The starting design is a 119-residue nanobody modelled against a bacterial LpdD-like chaperone-like domain-containing protein. It sits on the target's last helix and C-terminal tail. All structures and binding outcomes here come from computation, not measurement.

Target: MKRFPIKISKGRFKIEGLVQEIGQDILVSIWGGTHPHIGAVGIAIPRPSLRNPKKWSATSSNFTFVGHKEDTLVKNISEKLAAQLKRNVVVTAGVHWDGMTSREIKTIRNLAQKISDQILKKILLPHR

Starting nanobody: QVKLQESGGGLVQPGGSLRLSCASSVPISIIDTMGWYRQAPGKQRELVAGISDDDRTKYADSVKGRFTISRDDAKNTVFLQMNSLTTEDTAVYYCNAQFEKDGEDFSYWGQGTQVTVSS

Here is the predicted structure of the unmutated complex.
């Protein structure tokens, strides 16, 4: 599978995206809310863990466009995917809903974790 | 493929304890249910304990209060702590992983680890 959509929601928060396998590399675009955009880019590479070289970790860099806060989202997704897939990963994200509370920001972070697992399930688990 | 590797079986006296481990080749956070099953000679394989991706657990009546299932996502491992063992617990113990994907149900098994409880 070279290309597949992703979608996850909780209450009023709907996040959509597209995952593309480009050779060995993974490109992920994620968007949601009333004004879809690109707020940040996360780039991660896999590496053996310094604590246990038989386990894998990731090293990342992020760029956030002025006035946007998706840096934690793209960092977390790109690092998790890179470590688990042992592939280079690029993630863009742009999510914005008016009037978000601190609790709702936490909800968005939890959805980000579930997005990573949805992608991992699609790539790592068998299918027909 | 999903590969499951059990360890921790062995010979133990009645009243003793063992801890089984099941290592997964994929993150266990993306598997819907992990479980331990056992099969004694001449018997059908039966569920011993299960744990879901949201940490809900269930146990066979015969092991409640004696066995505890747990998981460590960072280690991709599920554990079965078995206390107060009796000869009735003698069996091959199998790790199982179940998940739904694209409308289909999948189930994967380890090769099993022998637990023998005898004097």
């Amino acid at each position: 599978m070279k290309r597949f959509p992703i979608k996850i929601s909780k209450g009023r928060f709907k996040i959509e995206g597209l995952v593309q396998e480009i050779g060995q590399d993974i490109l992920v675009s994620i968007w949601g809310g009333t004004h879809p955009h690109i707020g940040a880019v996360g780039i991660a590479i896999p590496r053996p863990s310094l604590r246990n070289p038989k386990k894998w970790s990731a090293t990342s860099s992020n760029f956030t466009f002025v006035g946007h806060k998706e840096d934690t989202l793209v960092k977390n997704i790109s690092e998790k995917l890179a470590a688990q897939l042992k592939r280079n990963v690029v993630v863009t994200a742009g999510v914005h809903w008016d009037g978000m509370t601190s609790r709702e920001i936490k909800t968005i972070r939890n959805l980000a974790q579930k997005i990573s697992d949805q992608i991992l399930k699609k790539i790592l688990l068998p299918h027909r | 493929q999903v590969k499951l590797q059990e360890s921790g079986g062995g010979l133990v006296q009645p009243g003793g304890s063992l801890r089984l481990s099941c290592a997964s080749s994929v993150p266990i956070s993306i598997i819907d249910t992990m479980g331990w099953y056992r099969q004694a000679p001449g018997k059908q394989r039966e569920l011993v304990a299960g744990i879901s991706d949201d940490d809900r657990t269930k146990y066979a009546d015969s092991v409640k209060g004696r066995f505890t299932i747990s998981r460590d996502d960072a280690k991709n491992t599920v554990f079965l702590q078995m206390n107060s063992l009796t000869t009735e617990d003698t069996a091959v113990y199998y790790c199982n992983a179940q998940f739904e994907k694209d409308g289909e149900d999948f189930s994967y098994w380890g090769q099993g680890t022998q637990v023998t409880v005898s004097s």

Numbering runs sequentially along each chain, with no antibody scheme. In the binder's CDR1 loop, Val26, Pro27 and Ile30 cover a hydrophobic patch formed by the target's Leu120, Leu124 and Leu125. Binder Ser29 hydrogen-bonds to target Asp117, and binder Asp32 forms a salt bridge with target Lys121. In CDR3, Phe99 and Lys101 meet the end of the helix, while Asp102 and Glu104 pair with target Lys122 and Arg128, respectively.

Each mutant is compared with the parent sequence, the leading design at that point. Replacements are always in the binder.

## Mutant 1: position 101

Q: Should I expect p.Lys101Leu to leave binding to the target intact, or change it?

A: Change it, for the worse, according to the prediction. In CDR3, Lys101 hydrogen-bonds to the backbone of target Lys122, Leu125 and Pro126. Leucine's side chain cannot make those bonds, which may be the cost in this setting, though the mutant cannot be placed reliably on the target. The parent sequence stays.

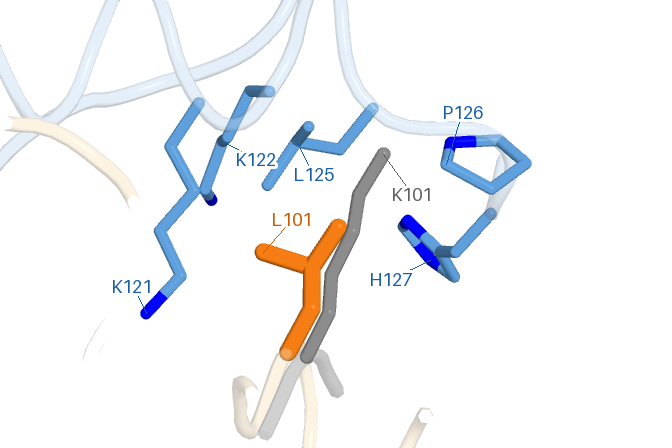
The p.Lys101Leu site near target Lys122, Leu125 and Pro126, with the old side chain in gray, the new one in orange and target residues in blue. Here and below, any dashes link polar atoms that lie close in one sampled model; the discussion ignores those that don't recur across predictions.

## Mutant 2: positions 27, 29 and 106

Q: What is the expected affinity change for the p.Pro27Lys + p.Ser29Arg + p.Phe106Arg variant?

A: A large decrease, so it is dropped. In the parent sequence, Pro27 rests on target Gln84 and Leu124, Ser29 bonds to target Asp117, and Phe106 in CDR3 grazes target Pro126 and His127. The mutant has no dependable binding arrangement. Three added positive charges may suit this lysine-rich site poorly, but no single replacement can be blamed.

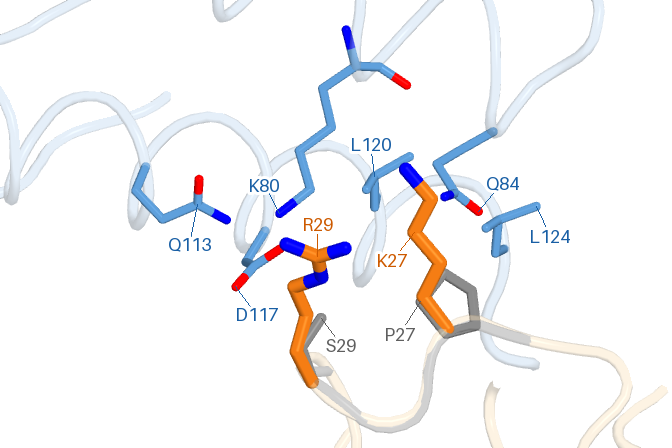
The p.Pro27Lys and p.Ser29Arg sites, overlaid on the earlier complex near target Gln84, Asp117 and Leu124.

## Mutant 3: positions 26, 99 and 101

Q: Does p.Val26Leu + p.Phe99Tyr + p.Lys101Leu confer improved recognition of the target?

A: Yes, predicted recognition improves, and all three replacements enter the parent sequence. Leu26 keeps valine's contact with target Leu125 and also reaches Pro126. Tyr99 stays on target Leu125, trading phenylalanine's packing against Lys121 and Pro126 for a hydrogen bond to the Pro126 backbone. Leu101 gives up lysine's hydrogen bonds and lies against target Lys121, Lys122 and His127.

Binder Val2 now touches target Pro126, and binder Pro27 and Ile31 reach target Leu125. Three binder contacts lapse: Pro27 with target Gln84, Ser29's bond to target Asp117, and Glu104's packing against target Arg128. Since p.Lys101Leu alone was unfavorable, the gain seems to need one or both companions.

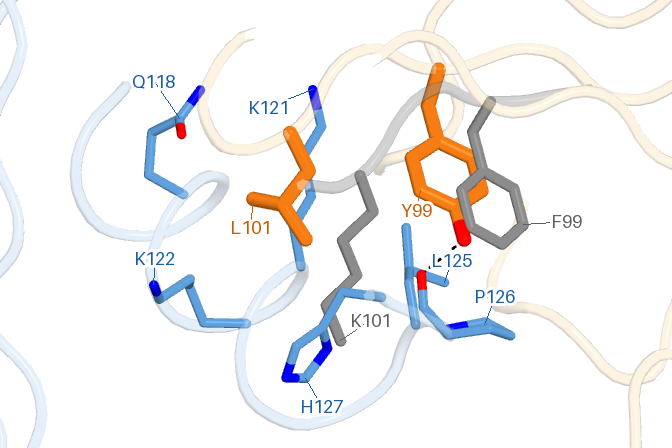
The p.Phe99Tyr and p.Lys101Leu sites beside target Lys121, Lys122, Leu125, Pro126 and His127.

## Mutant 4: position 101

Q: Is p.Leu101Glu a gain-of-affinity substitution in the model?

A: No, it sharply reduces predicted affinity and is not kept. Leu101 lies against target Lys121, Lys122 and His127, while the mutant's placement is uncertain. Those lysines might seem to invite an acid, but their long hydrocarbon stems also offer a nonpolar surface, which probably suits leucine better.

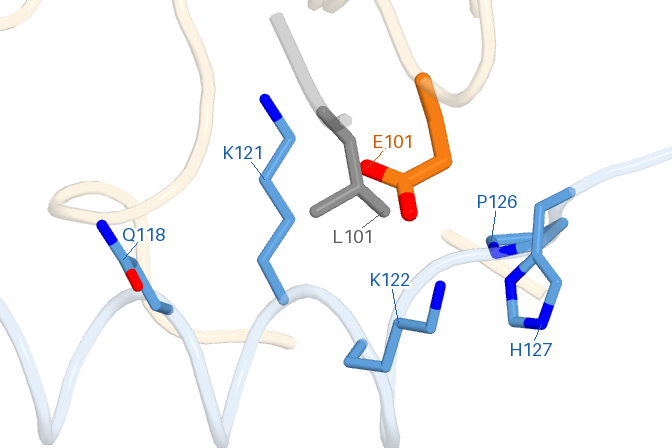
The p.Leu101Glu site near target Lys121, Lys122 and His127.

## Mutant 5: position 99

Q: Is the p.Tyr99Trp variant a predicted improvement over the parent sequence for binding the target?

A: No, it's on par. Tryptophan retains the contact with target Leu125 and replaces tyrosine's hydrogen bond to the Pro126 backbone with packing against that residue. The larger ring may make up for the lost bond. Tyr99 stays.

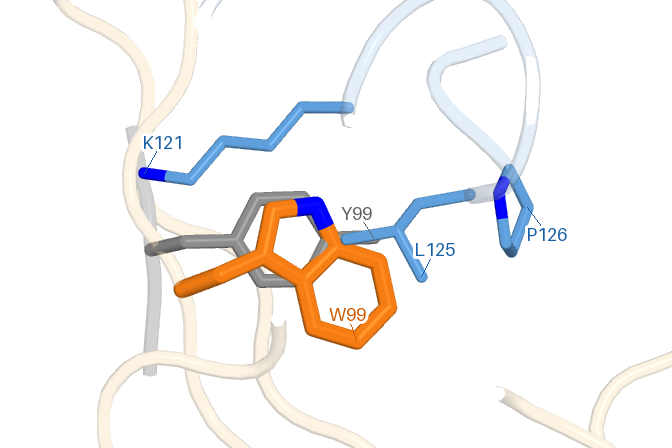
The p.Tyr99Trp site beside target Lys121, Leu125 and Pro126.

## Mutant 6: position 27

Q: Should I expect p.Pro27Tyr to preserve binding, or change it?

A: Change it, for the worse, the model suggests. Pro27 touches both Leu124 and Leu125 of the target, whereas tyrosine touches only Leu124. Proline's compact ring may fit the leucine pair better, and its rigidity may help shape CDR1. Pro27 stays.

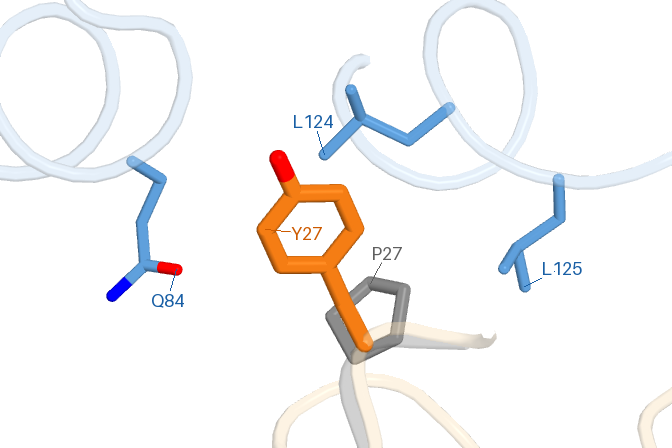
The p.Pro27Tyr site near target Gln84, Leu124 and Leu125.

## Mutant 7: position 106

Q: What is the expected affinity change for the p.Phe106Tyr variant?

A: An increase, and Tyr106 joins the parent sequence. Phenylalanine at this point rests against target His127. Tyrosine keeps that contact and adds a hydrogen bond to the backbone of Arg128, the target's last residue. The two side chains differ only by a hydroxyl, so that bond is the likely source of the gain.

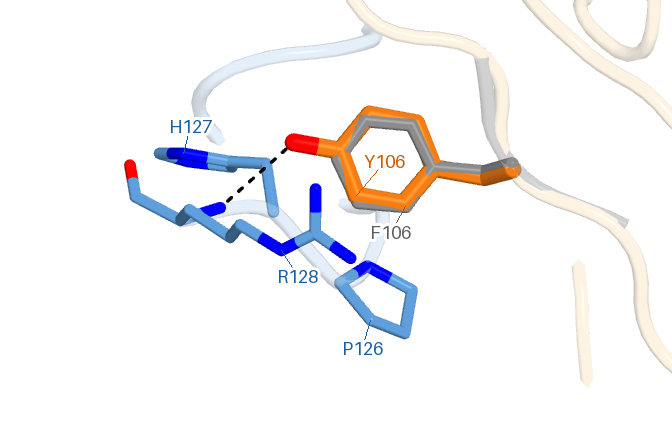
The p.Phe106Tyr site beside target Pro126, His127 and Arg128.

## Mutant 8: position 106

Q: Does p.Tyr106Leu confer improved recognition of the target?

A: No, predicted recognition worsens greatly, so Tyr106 stays. Leucine touches target His127 and Arg128 but cannot make tyrosine's bond to the Arg128 backbone. Binder Pro27 also loses target Leu125, and binder Glu104 loses its salt bridge to target Arg128. Nonpolar contact alone seems a poor substitute for a flat ring with a hydroxyl.

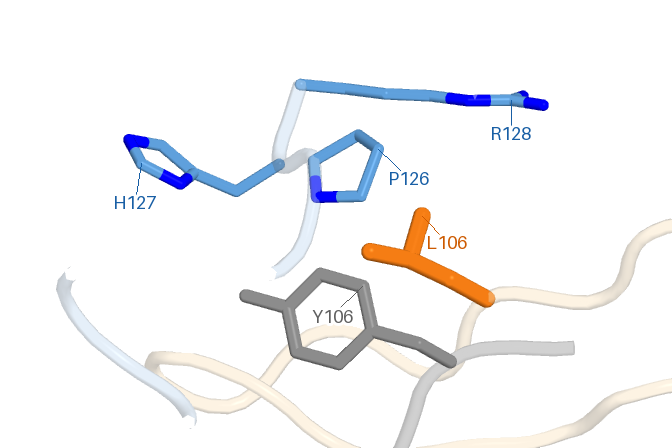
The p.Tyr106Leu site near target His127 and Arg128.

## Mutant 9: position 29

Q: Is p.Ser29Phe a gain-of-affinity substitution?

A: Yes, computed affinity improves, and Phe29 is carried forward. Ser29 by now only brushes target Gln84. Phenylalanine settles against Gln84 and Leu124, plausibly extending CDR1's cover of the hydrophobic patch. Binder Ile30 gains target Asp117 and lets go of Leu124, while binder Tyr108 loses target Pro126.

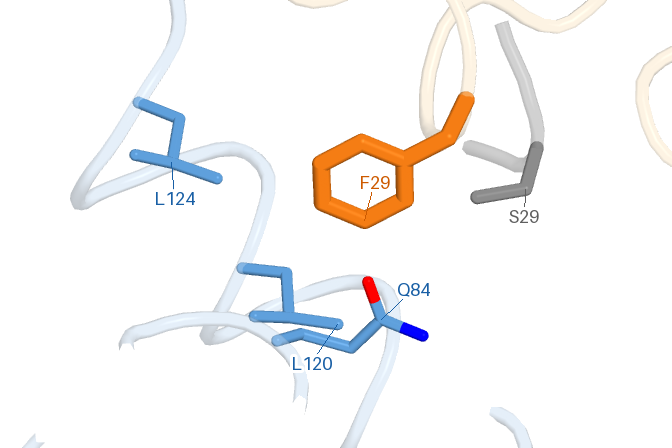
The p.Ser29Phe site beside target Gln84, Leu120 and Leu124.

## Mutant 10: positions 32, 99 and 101

Q: Is the p.Asp32Trp + p.Tyr99Val + p.Leu101Thr variant an improvement over the parent sequence?

A: No, it's a long step backward in predicted binding and is discarded. Tryptophan cannot form Asp32's salt bridge with target Lys121. Valine lacks the ring and hydroxyl that Tyr99 presents to target Leu125 and Pro126, and threonine offers less nonpolar surface than Leu101 to target Lys121, Lys122 and His127. No reliable complex emerges, and the three effects cannot be separated.

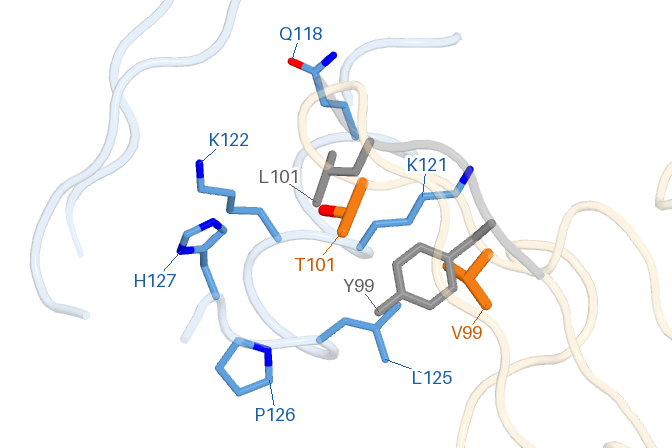
The p.Tyr99Val and p.Leu101Thr sites near target Lys121, Lys122, Leu125, Pro126 and His127.

## Mutant 11: position 101

Q: Should I expect p.Leu101Pro to leave binding intact, or change it?

A: Change it, much for the worse, by prediction. The model cannot seat this mutant with confidence. Proline is nonpolar, but it may lack leucine's reach toward target Lys121, Lys122 and His127, and it could bend CDR3 out of shape. Leu101 stays.

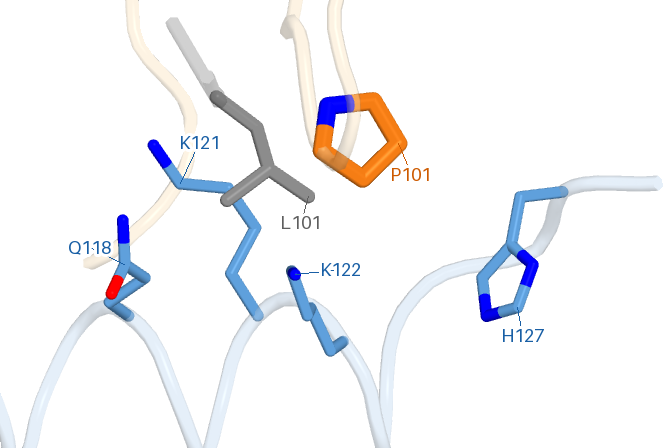
The p.Leu101Pro site near target Lys121, Lys122 and His127.

## Mutant 12: position 101

Q: What is the expected affinity change for p.Leu101Glu, now that the parent sequence includes Phe29 and Tyr106?

A: A large decrease again, with no trustworthy placement. The improvements elsewhere do not rescue glutamate, which supports the idea that target Lys121, Lys122 and His127 favor leucine's nonpolar surface over an opposing charge. Leu101 stays.

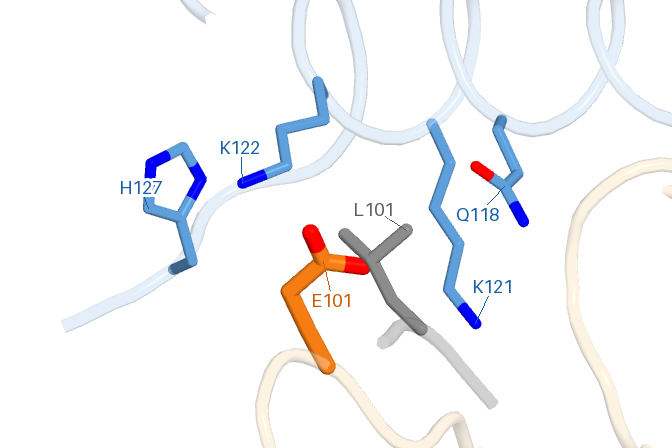
The p.Leu101Glu site beside target Gln118, Lys121, Lys122 and His127.

## Mutant 13: position 101

Q: Does p.Leu101Lys, a return to the starting residue, confer improved recognition of the target?

A: No, modelled recognition worsens greatly, and the reversion is dropped. Lysine hydrogen-bonds to the backbone of target Lys122 and Leu125 and still touches Lys122 and His127, but loses leucine's contact with Lys121. CDR1 contacts shift too: Leu26 leaves target Pro126, Pro27 leaves target Leu125, and Phe29 trades target Leu124 for Lys80, Asp117 and Leu120. Lysine beat leucine in the starting design, so the preference here evidently depends on the rest of the binder.

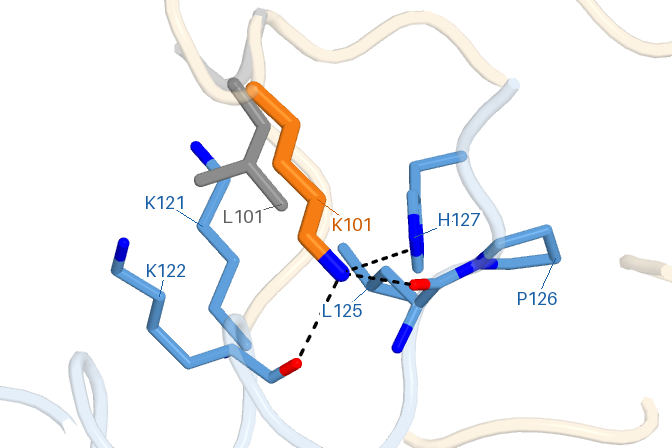
The p.Leu101Lys site, with the old binder overlaid on the new complex near target Lys121, Lys122, Leu125 and His127.

## Mutant 14: position 27

Q: Is p.Pro27Leu a gain-of-affinity substitution?

A: No, it greatly reduces predicted affinity, so Pro27 stays. Like tyrosine, leucine keeps target Leu124 but misses Leu125. Binder Phe29 exchanges target Leu124 for Lys80 and Leu120, binder Tyr99 gains packing against target Pro126, and binder Glu104 loses its salt bridge to target Arg128. Proline's shape and stiffness appear to matter more than hydrophobicity alone.

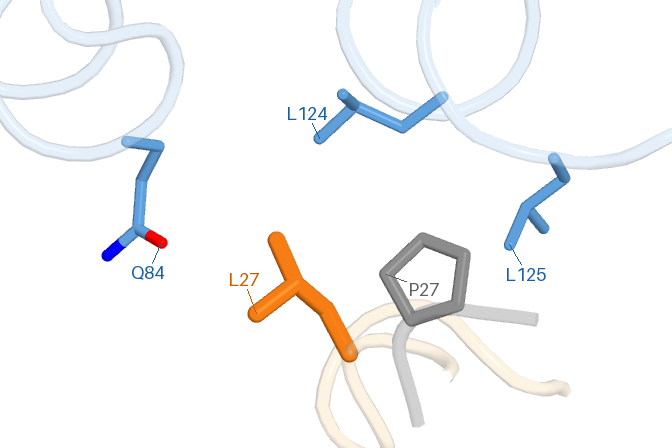
The p.Pro27Leu site near target Gln84, Leu124 and Leu125.

## Mutant 15: position 102

Q: Is the p.Asp102Gln variant an improvement over the parent sequence for binding the target?

A: Yes, a predicted improvement, and Gln102 is adopted. Aspartate's salt bridge with target Lys122 disappears. Glutamine instead reaches a target strand, touching Ile6 and hydrogen-bonding to the Lys7 backbone, and bonds to target Gln118 through both side chain and backbone. Binder Glu100 also gains hydrogen bonds to that glutamine, and binder Leu101 now rests against it. This network, made possible by a longer, neutral amide, seems to outweigh the lost charge pair.

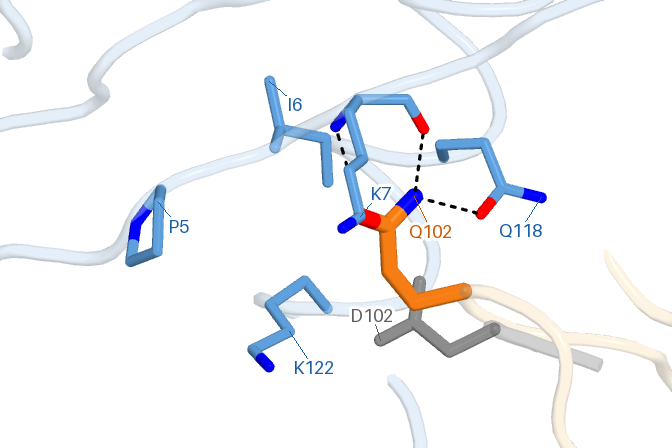
The p.Asp102Gln site beside target Ile6, Lys7, Gln118 and Lys122.

## Mutant 16: position 106

Q: Should I expect p.Tyr106Glu to preserve binding, or change it?

A: Change it, for the worse, as modelled. Tyr106 lies against target His127 and Arg128 and bonds to the Arg128 backbone. Glutamate only skims target Pro126 and His127, forming no salt bridge with the arginine, and binder Leu101 loses target Gln118. As with leucine, removing the ring and its hydroxyl probably loosens the hold on the tail. Tyr106 stays.

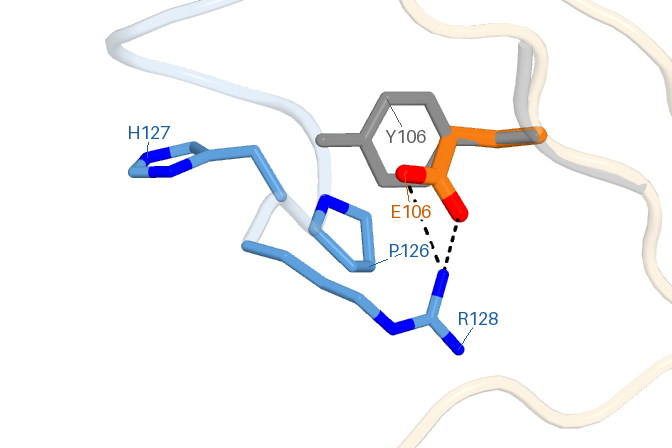
The p.Tyr106Glu site near target Pro126, His127 and Arg128.

## What the target favors

The best design overall is mutant 15, carrying p.Val26Leu + p.Ser29Phe + p.Phe99Tyr + p.Lys101Leu + p.Asp102Gln + p.Phe106Tyr. It is predicted to bind far better than the start, with a confidently modelled interface.

Final nanobody: QVKLQESGGGLVQPGGSLRLSCASSLPIFIIDTMGWYRQAPGKQRELVAGISDDDRTKYADSVKGRFTISRDDAKNTVFLQMNSLTTEDTAVYYCNAQYELQGEDYSYWGQGTQVTVSS

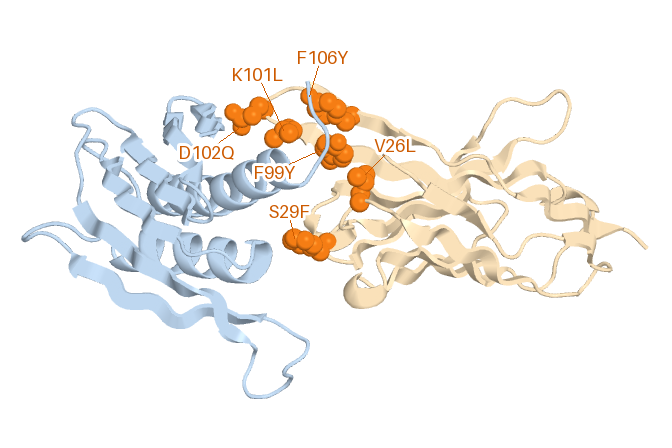
The whole final complex, with the target in pale blue, the binder in pale orange and side chains that differ from the start as orange spheres.

The predictions favor a hydrophobic CDR1 over the target's Leu120, Leu124 and Leu125, with proline at binder position 27 and phenylalanine at 29. Binder Leu26, Ile30 and Ile31 complete that cover, and Asp32 pairs with target Lys121, though none of these four was tested alone.

In CDR3, they favor tyrosine or tryptophan at 99 against target Leu125 and Pro126. Leucine at 101 suits target Lys121, Lys122 and His127, provided it comes with the accompanying replacements. Glutamine at 102 links target Gln118 to the nearby strand, and tyrosine at 106 supplies both a ring and a hydrogen bond to the tail.

In this design, the predictions argue against tyrosine or leucine at 27, glutamate, lysine or proline at 101, and leucine or glutamate at 106. Although the site is positively charged, adding acids does not help where tried; close packing and well-placed neutral hydrogen-bonding groups fare better.